Q: The target is a UPF0033 domain-containing protein from Pasteurellaceae, and the binder is an 89-residue minibinder.

Target: MEYQLDLTAYRCPLPLLMIKKALATLAKGDVLWVTLAAHSSVEDIRLLCDELGYEFQSKQPVNQTDKRLVFAIFLQ

Starting design: SNIFLALPELANSKDPKDRKLFDAFQKALAKQERLILKVLRKGSRKERERIIEIILDRAQKDINKEFSSPKDRKRVRDLMRDLREELLA

The two are predicted to dock like this:
């Protein structure tokens, strides 16, 4: 299944904690879509995914007025 | 999971005191970003537990600077308990 996690209300390091919690519930074949506020640091999230063995793919915004960061996380 | 139920309620509350608590919690944790990152990565169980207690003590002290009532300080202790559970997981 695909799940949506809107973290635009939070600042570092809360998104990291929330993503780590959500990842623990993912099964193979699931996708976690995460939305972050603009200016959020993505690198710590990427490093966490690498450490825990999850694939991480950042996505470009579809709309030029939408500055939010979107990425997908899933099991390898 | 308890902290992830509590935080949205604080952030979106119509009560300014709840939003103040949310902001103080975020600010306190931002000061501990390096220690939190260290806990979330690989490390010995004993070292992680030691660092978690440092994080919680510092965060609780910082938040308590903005709240003095026994009711509010209980809310802070409850958040620290929930944070401990997440960091230990």
């Amino acid at each position: 299944m695909e799940y949506q996690l809107d973290l635009t209300a939070y600042r570092c390091p809360l998104p990291l904690l929330m993503i780590k919690k959500a990842l623990a519930t993912l099964a193979k074949g699931d996708v976690l879509w995460v939305t972050l506020a603009a200016h959020s640091s993505v690198e710590d999230i990427r490093l966490l995914c690498d450490e825990l063995g999850y694939e991480f793919q950042s996505k470009q915004p579809v709309n030029q007025t939408d500055k939010r960061l979107v990425f997908a996380i899933f099991l390898q | 999971s308890n902290i992830f139920l509590a935080l949205p309620e604080l952030a979106n509350s119509k009560d300014p005191k709840d939003r103040k608590l949310f902001d103080a919690f975020q600010k306190a944790l931002a000061k501990q970003e390096r220690l939190i990152l260290k806990v979330l990565r690989k490390g010995s169980r004993k070292e992680r537990e030691r660092i978690i207690e440092i994080i919680l003590d510092r965060a609780q002290k910082d938040i308590n600077k903005e709240f003095s009532s026994p009711k509010d300080r209980k809310r802070v202790r409850d958040l620290m308990r929930d944070l401990r559970e997440e960091l230990l997981a």

How does this design sit on the target?

A: All structures and binding outcomes here are computed, not measured. The binder's second helix lays Phe25, Leu29, Ile36, Leu37 and Leu40 across a hydrophobic patch formed by target Pro13, Leu14, Leu16 and Leu17. From the first helix, Phe4 and Leu7 extend the cover to target Met18. Binder Gln26 hydrogen-bonds to the backbone of target Arg11, binder Glu33 lies near target Cys12 and Asp44, and binder Glu86 forms a salt bridge with target Lys21.

Q: Taking that as the working design, should the first trial, P8R/L40I/L87N, bind worse?

A: No, it is predicted to bind about the same. Ile40 meets target Leu16, Leu17 and Lys20 just as leucine does. Arg8, like proline, only grazes target Tyr10, and Asn87 gives up a faint touch on target Leu17. Binder Arg41 also stops resting against target Glu51. The edits are not kept.

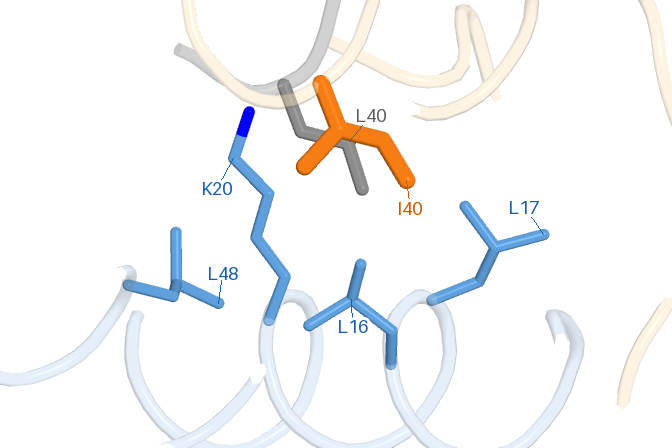
L40I is shown with target Leu16, Leu17, Lys20 and Leu48, the old side chain in gray, the new in orange and target residues in blue. Throughout, dashed lines are the polar contacts of just the one model drawn; only those that persist from model to model count as bonds in the text.

Q: Does L87M disrupt association with the target?

A: No, predicted association is essentially unaffected. Either side chain, on the fourth helix, just brushes target Leu17. Binder Ile36 gains contact with that leucine, and binder Leu40 a backbone hydrogen bond to target Lys20, but the working design stays.

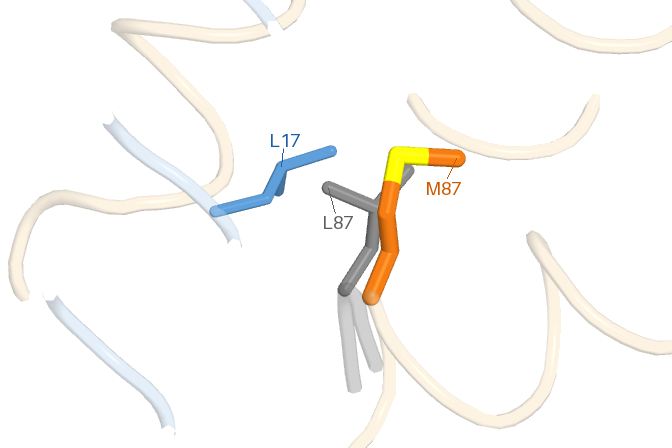
L87M is shown beside target Leu17.

Q: Imagine changing only E33Y. How would affinity compare?

A: Predicted affinity is higher, and this becomes the working design. Glu33, on the second helix, touches target Cys12 but holds a negative charge near target Asp44. Tyrosine lies against target Cys12, Pro13, Leu16 and Asp44 and hydrogen-bonds to the aspartate. The gain plausibly comes from replacing repulsion with a ring that covers nonpolar surface and a hydroxyl that suits the carboxylate.

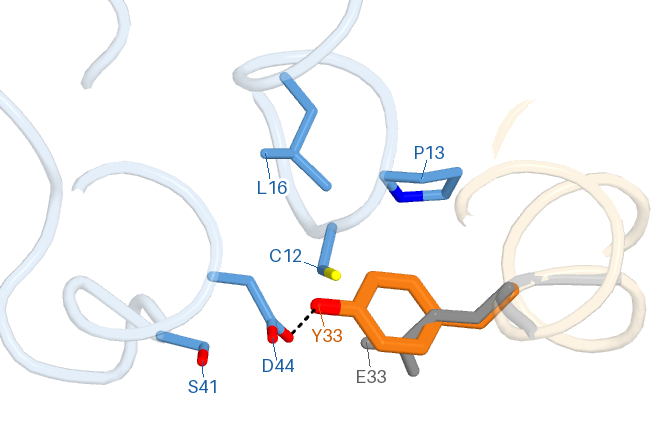
E33Y is shown with target Cys12, Pro13, Leu16, Ser41 and Asp44.

Q: Would F22L bind better or worse than this new working design?

A: Neither, by prediction, so Phe22 stays. Leucine at this second-helix position still meets target Tyr10, suggesting that the contact needs no aromatic partner. Among other shifts, binder Asp23 gains a salt bridge to target Arg11, while binder Leu29 loses target Leu14.

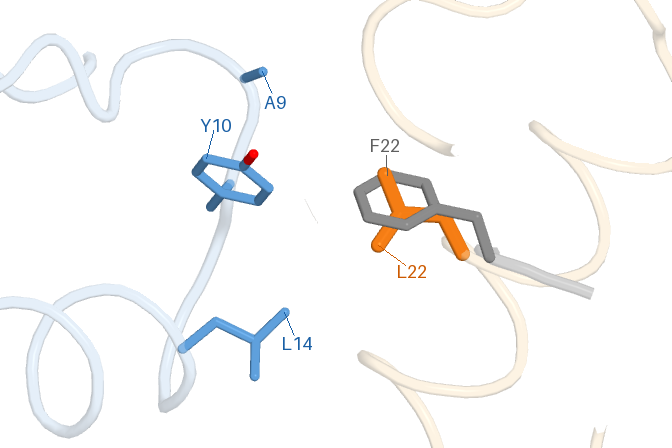
F22L is shown with target Ala9, Tyr10 and Leu14.

Q: Should D23E weaken binding?

A: No, binding is expected to be similar, and the edit is set aside. Asp23, on the second helix, hardly reaches target Arg11. Glutamate has the same charge and is longer, yet finds no steady partner.

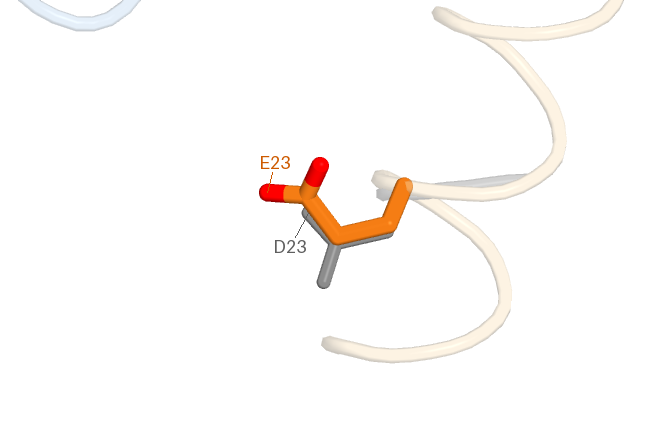
D23E is shown with no target residue close enough to draw.

Q: Does L40V disrupt the association?

A: No, modelled association is about the same, so Leu40 remains. The shorter valine, late in the second helix, keeps target Lys20 but loses Leu17. Binder Ile36 picks up that leucine, which may compensate. Binder Leu29 and Tyr33 also lose target Leu14 and Leu16, respectively, at no evident cost.

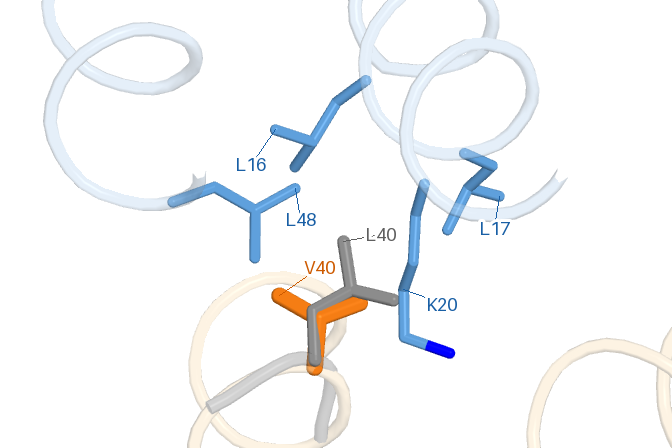
L40V is shown with target Leu16, Leu17, Lys20 and Leu48.

Q: With A30P as the only difference, how would affinity compare?

A: Predicted affinity is lower, and the edit is dropped. Both residues only skim target Cys12 and Pro13, and binder Gln26 even gains contacts with target Ala9 and Tyr10, so contacts do not explain the loss. Proline lacks the backbone amide hydrogen that a helix uses, and may strain the main binding helix.

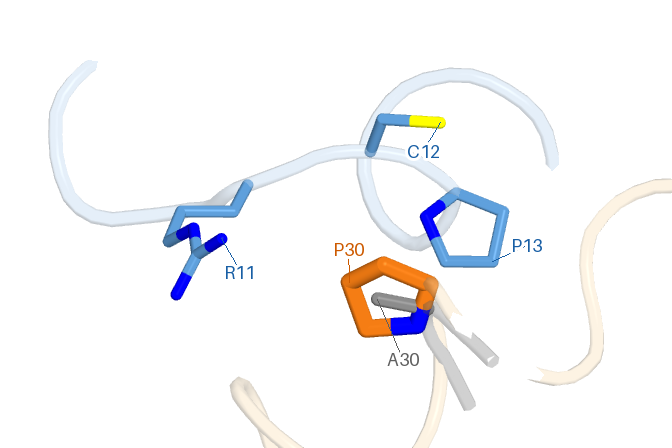
A30P is shown with target Arg11, Cys12 and Pro13.

Q: Would F4M bind better or worse?

A: About the same in the prediction, so Phe4 stays. Methionine covers the same target residues, Leu17, Met18 and Lys21. A flexible hydrophobic chain appears able to stand in for the ring on the first helix.

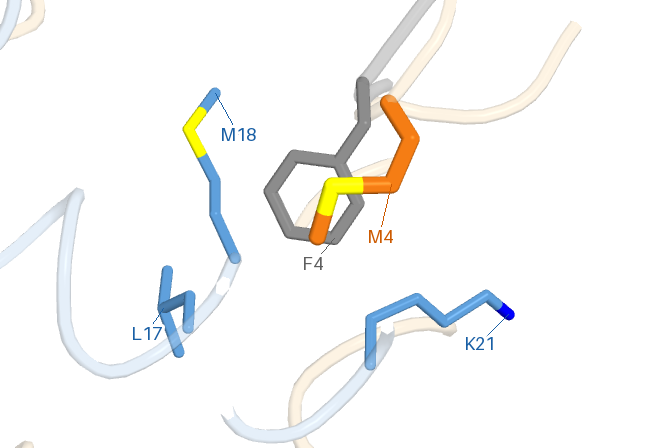
F4M is shown with target Leu17, Met18 and Lys21.

Q: Should P16E/Y33R/L83M bind worse than the working design?

A: Yes, it is predicted to bind worse and is not kept. Arg33 forms a salt bridge with target Asp44 and still touches Cys12, but lacks tyrosine's packing against target Pro13 and Leu16. Binder position 16 stays off the interface, while Met83, on the fourth helix, makes firmer contact with target Leu17. Losing the ring is a plausible cause, though the trial does not isolate it.

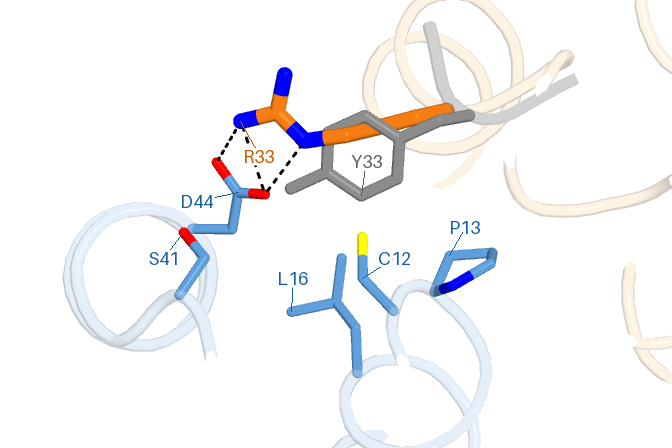
Y33R is shown with target Cys12, Pro13, Leu16, Ser41 and Asp44.

Q: Does D23W disrupt association?

A: No, computed association is much the same, and the working design stands. Tryptophan lies against target Arg11, which aspartate only grazes. Aromatic rings often pair well with arginine, but an added contact need not improve a design.

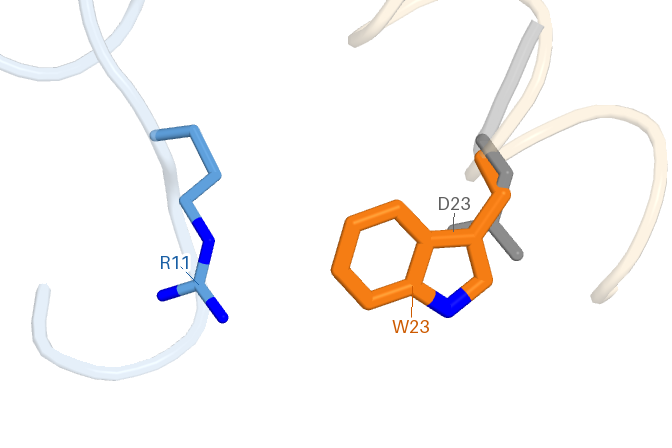
D23W is shown beside target Arg11.

Q: Imagine a version carrying P8K/D23E/I36T. How would its affinity compare?

A: Its predicted affinity is higher, and all three edits enter the working design. On the second helix, Thr36 keeps isoleucine's contact with target Pro13 and adds Leu17. Lys8 and Glu23 only brush target Tyr10 and Arg11, like the residues they replace. Threonine's smaller branched side chain may fit better, and D23E alone makes little difference, but no single edit can take the credit.

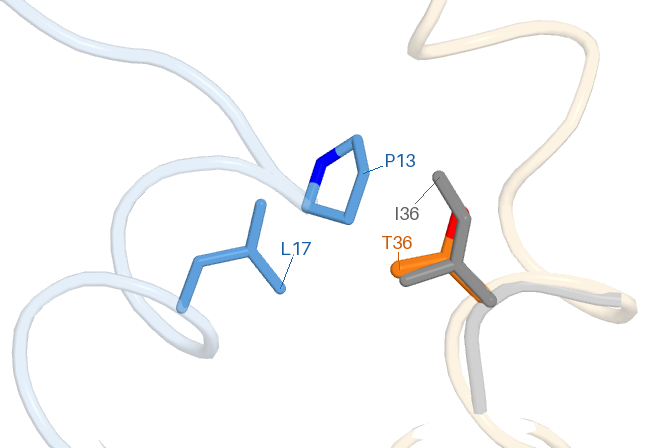
I36T is shown with target Pro13 and Leu17.

Q: Would A30S/L40V/I51A bind better or worse than that?

A: Neither, as modelled, so none of these is carried forward. Ser30 skims target Cys12 and Pro13 as alanine does. Val40 keeps target Leu16 and Lys20 but loses Leu17, and binder position 51, on the third helix, has no steady target contact either way. The backbone hydrogen bond from binder Lys42 to target Glu51 disappears without apparent penalty.

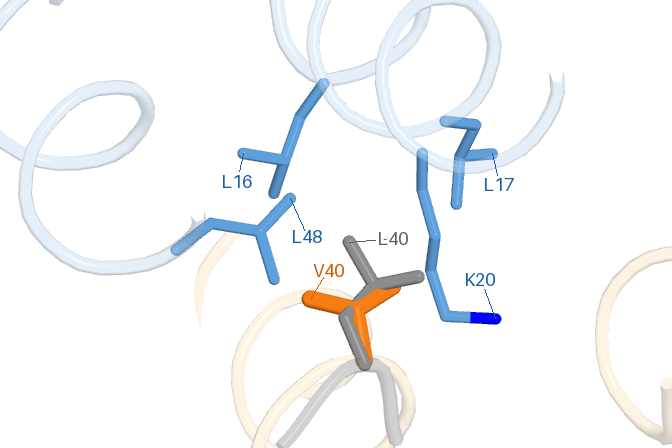
L40V is shown with target Leu16, Leu17, Lys20 and Leu48.

Q: Should Y33F/L40I/R41V bind worse?

A: Yes, predicted binding is worse, and the edits are dropped. In the working design, Tyr33 hydrogen-bonds to target Ser41 and Asp44. Phenylalanine has no hydroxyl and retains only target Pro13. Ile40 keeps leucine's contacts. In the following loop, Val41 touches target Lys20, Glu51 and Leu52 but cannot make arginine's salt bridge to Glu51. Either polar loss could be responsible.

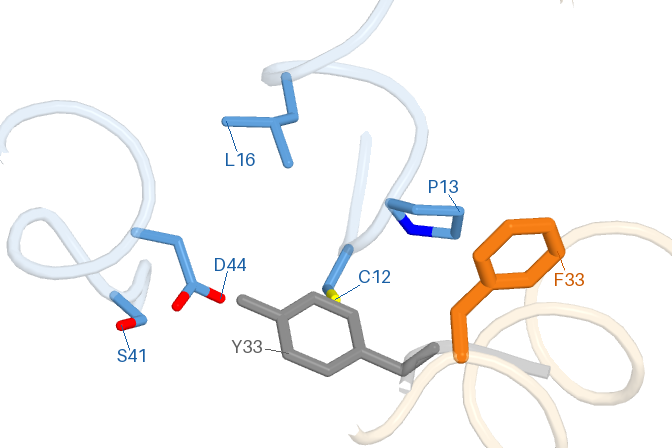
Y33F is shown with target Cys12, Pro13, Leu16, Ser41 and Asp44.

Q: Does A24V interfere with association?

A: No, association is predicted to be unaffected, so Ala24 stays. Although this position lies on the main binding helix, neither side chain makes steady contact with the target.

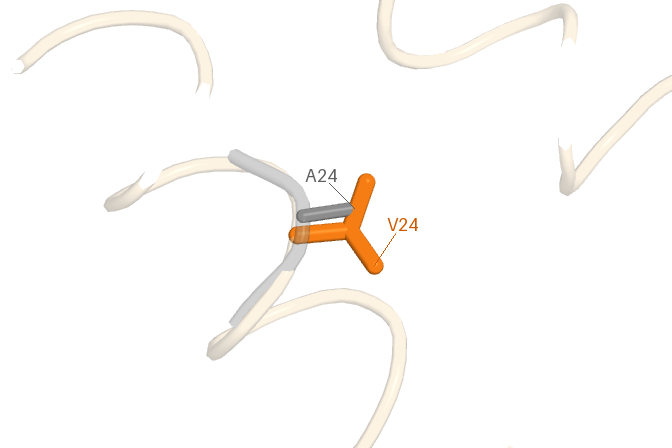
A24V is shown with no target residue near enough to draw.

Q: If only L40M changes, how would affinity compare?

A: Computed affinity is comparable, and Leu40 is retained. Methionine keeps target Leu16, Leu17 and Lys20, reaches Leu48, and adds a backbone hydrogen bond to Lys20. Losses nearby may offset this: binder Leu37 leaves target Asp44, and target Glu51 loses its packing with binder Arg41 and its hydrogen bond to binder Lys42.

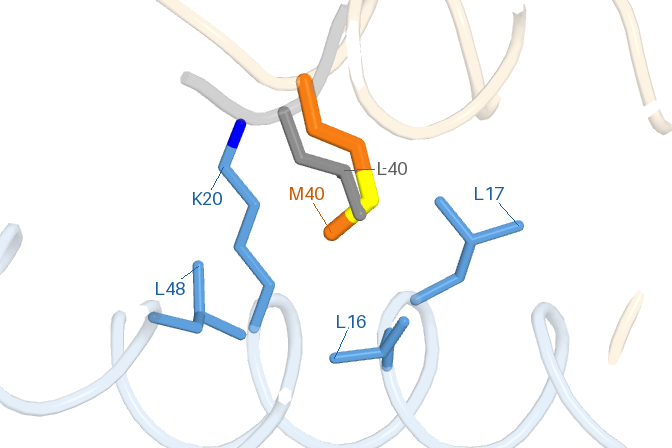
L40M is shown with target Leu16, Leu17, Lys20 and Leu48.

Q: Would F22I/L29V/L83V bind better or worse?

A: Far worse, according to the prediction, so the working design stands. Ile22 only grazes target Tyr10, Val29 keeps target Pro13 but loses Leu14, and Val83 loses a faint touch on target Leu17. Binder Arg41 also loses its salt bridge to target Glu51. Each new side chain is smaller and beta-branched, which helices tend to disfavor, so together they may loosen the fit. The lost Leu14 contact is unlikely to explain it alone, since F22L and L40V each shed it harmlessly.

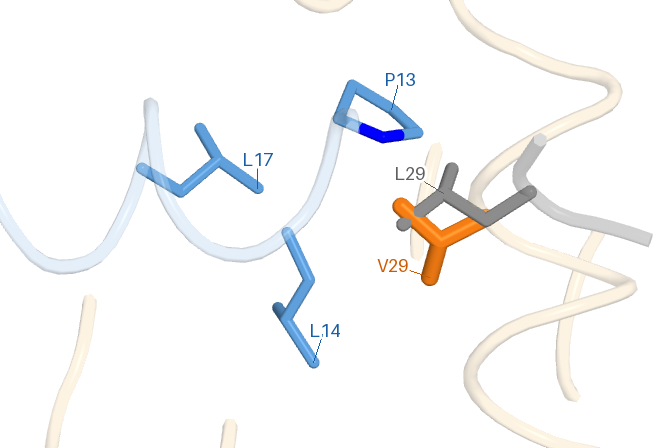
L29V is shown with target Pro13, Leu14 and Leu17.

Q: Which design comes out best overall?

A: The one carrying P8K/D23E/E33Y/I36T. It is predicted to bind better than the start, and its interface is modelled with confidence.

Final design: SNIFLALKELANSKDPKDRKLFEAFQKALAKQYRLTLKVLRKGSRKERERIIEIILDRAQKDINKEFSSPKDRKRVRDLMRDLREELLA

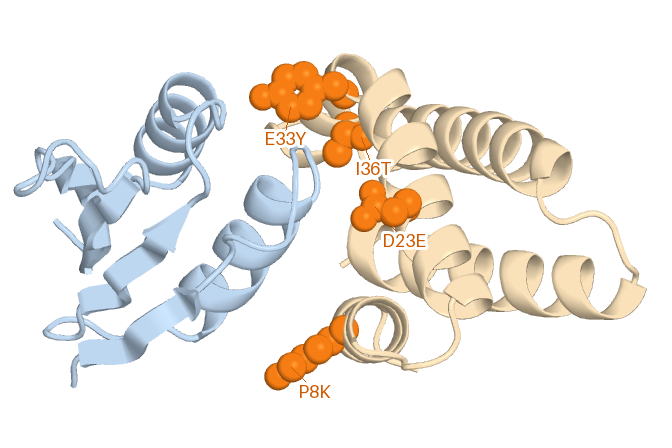
The final complex is shown with the target pale blue, the binder pale orange and the side chains of P8K/D23E/E33Y/I36T as orange spheres.

Q: What does this target want from a binder?

A: The predictions favor an unbroken helix covering target Pro13, Leu14, Leu16 and Leu17. Binder Phe25, Leu29, Thr36 and Leu40 provide that cover, helped by Phe4 and Leu7, although Thr36 is tried only alongside other edits. The clearest preference is tyrosine at binder position 33, with its ring against target Cys12 and Pro13 and hydrogen bonds to target Ser41 and Asp44. Around this core, binder Gln26 bonds to the target backbone, and binder Arg41 and Glu86 pair with target Glu51 and Lys21.

Some hydrophobic binder positions are forgiving: 4 accepts methionine, 22 leucine, and 40 isoleucine, valine or methionine. The predictions disfavor glutamate beside target Asp44, proline at binder position 30, the combinations that replace Tyr33, and especially shrinking binder positions 22, 29 and 83 together to beta-branched side chains.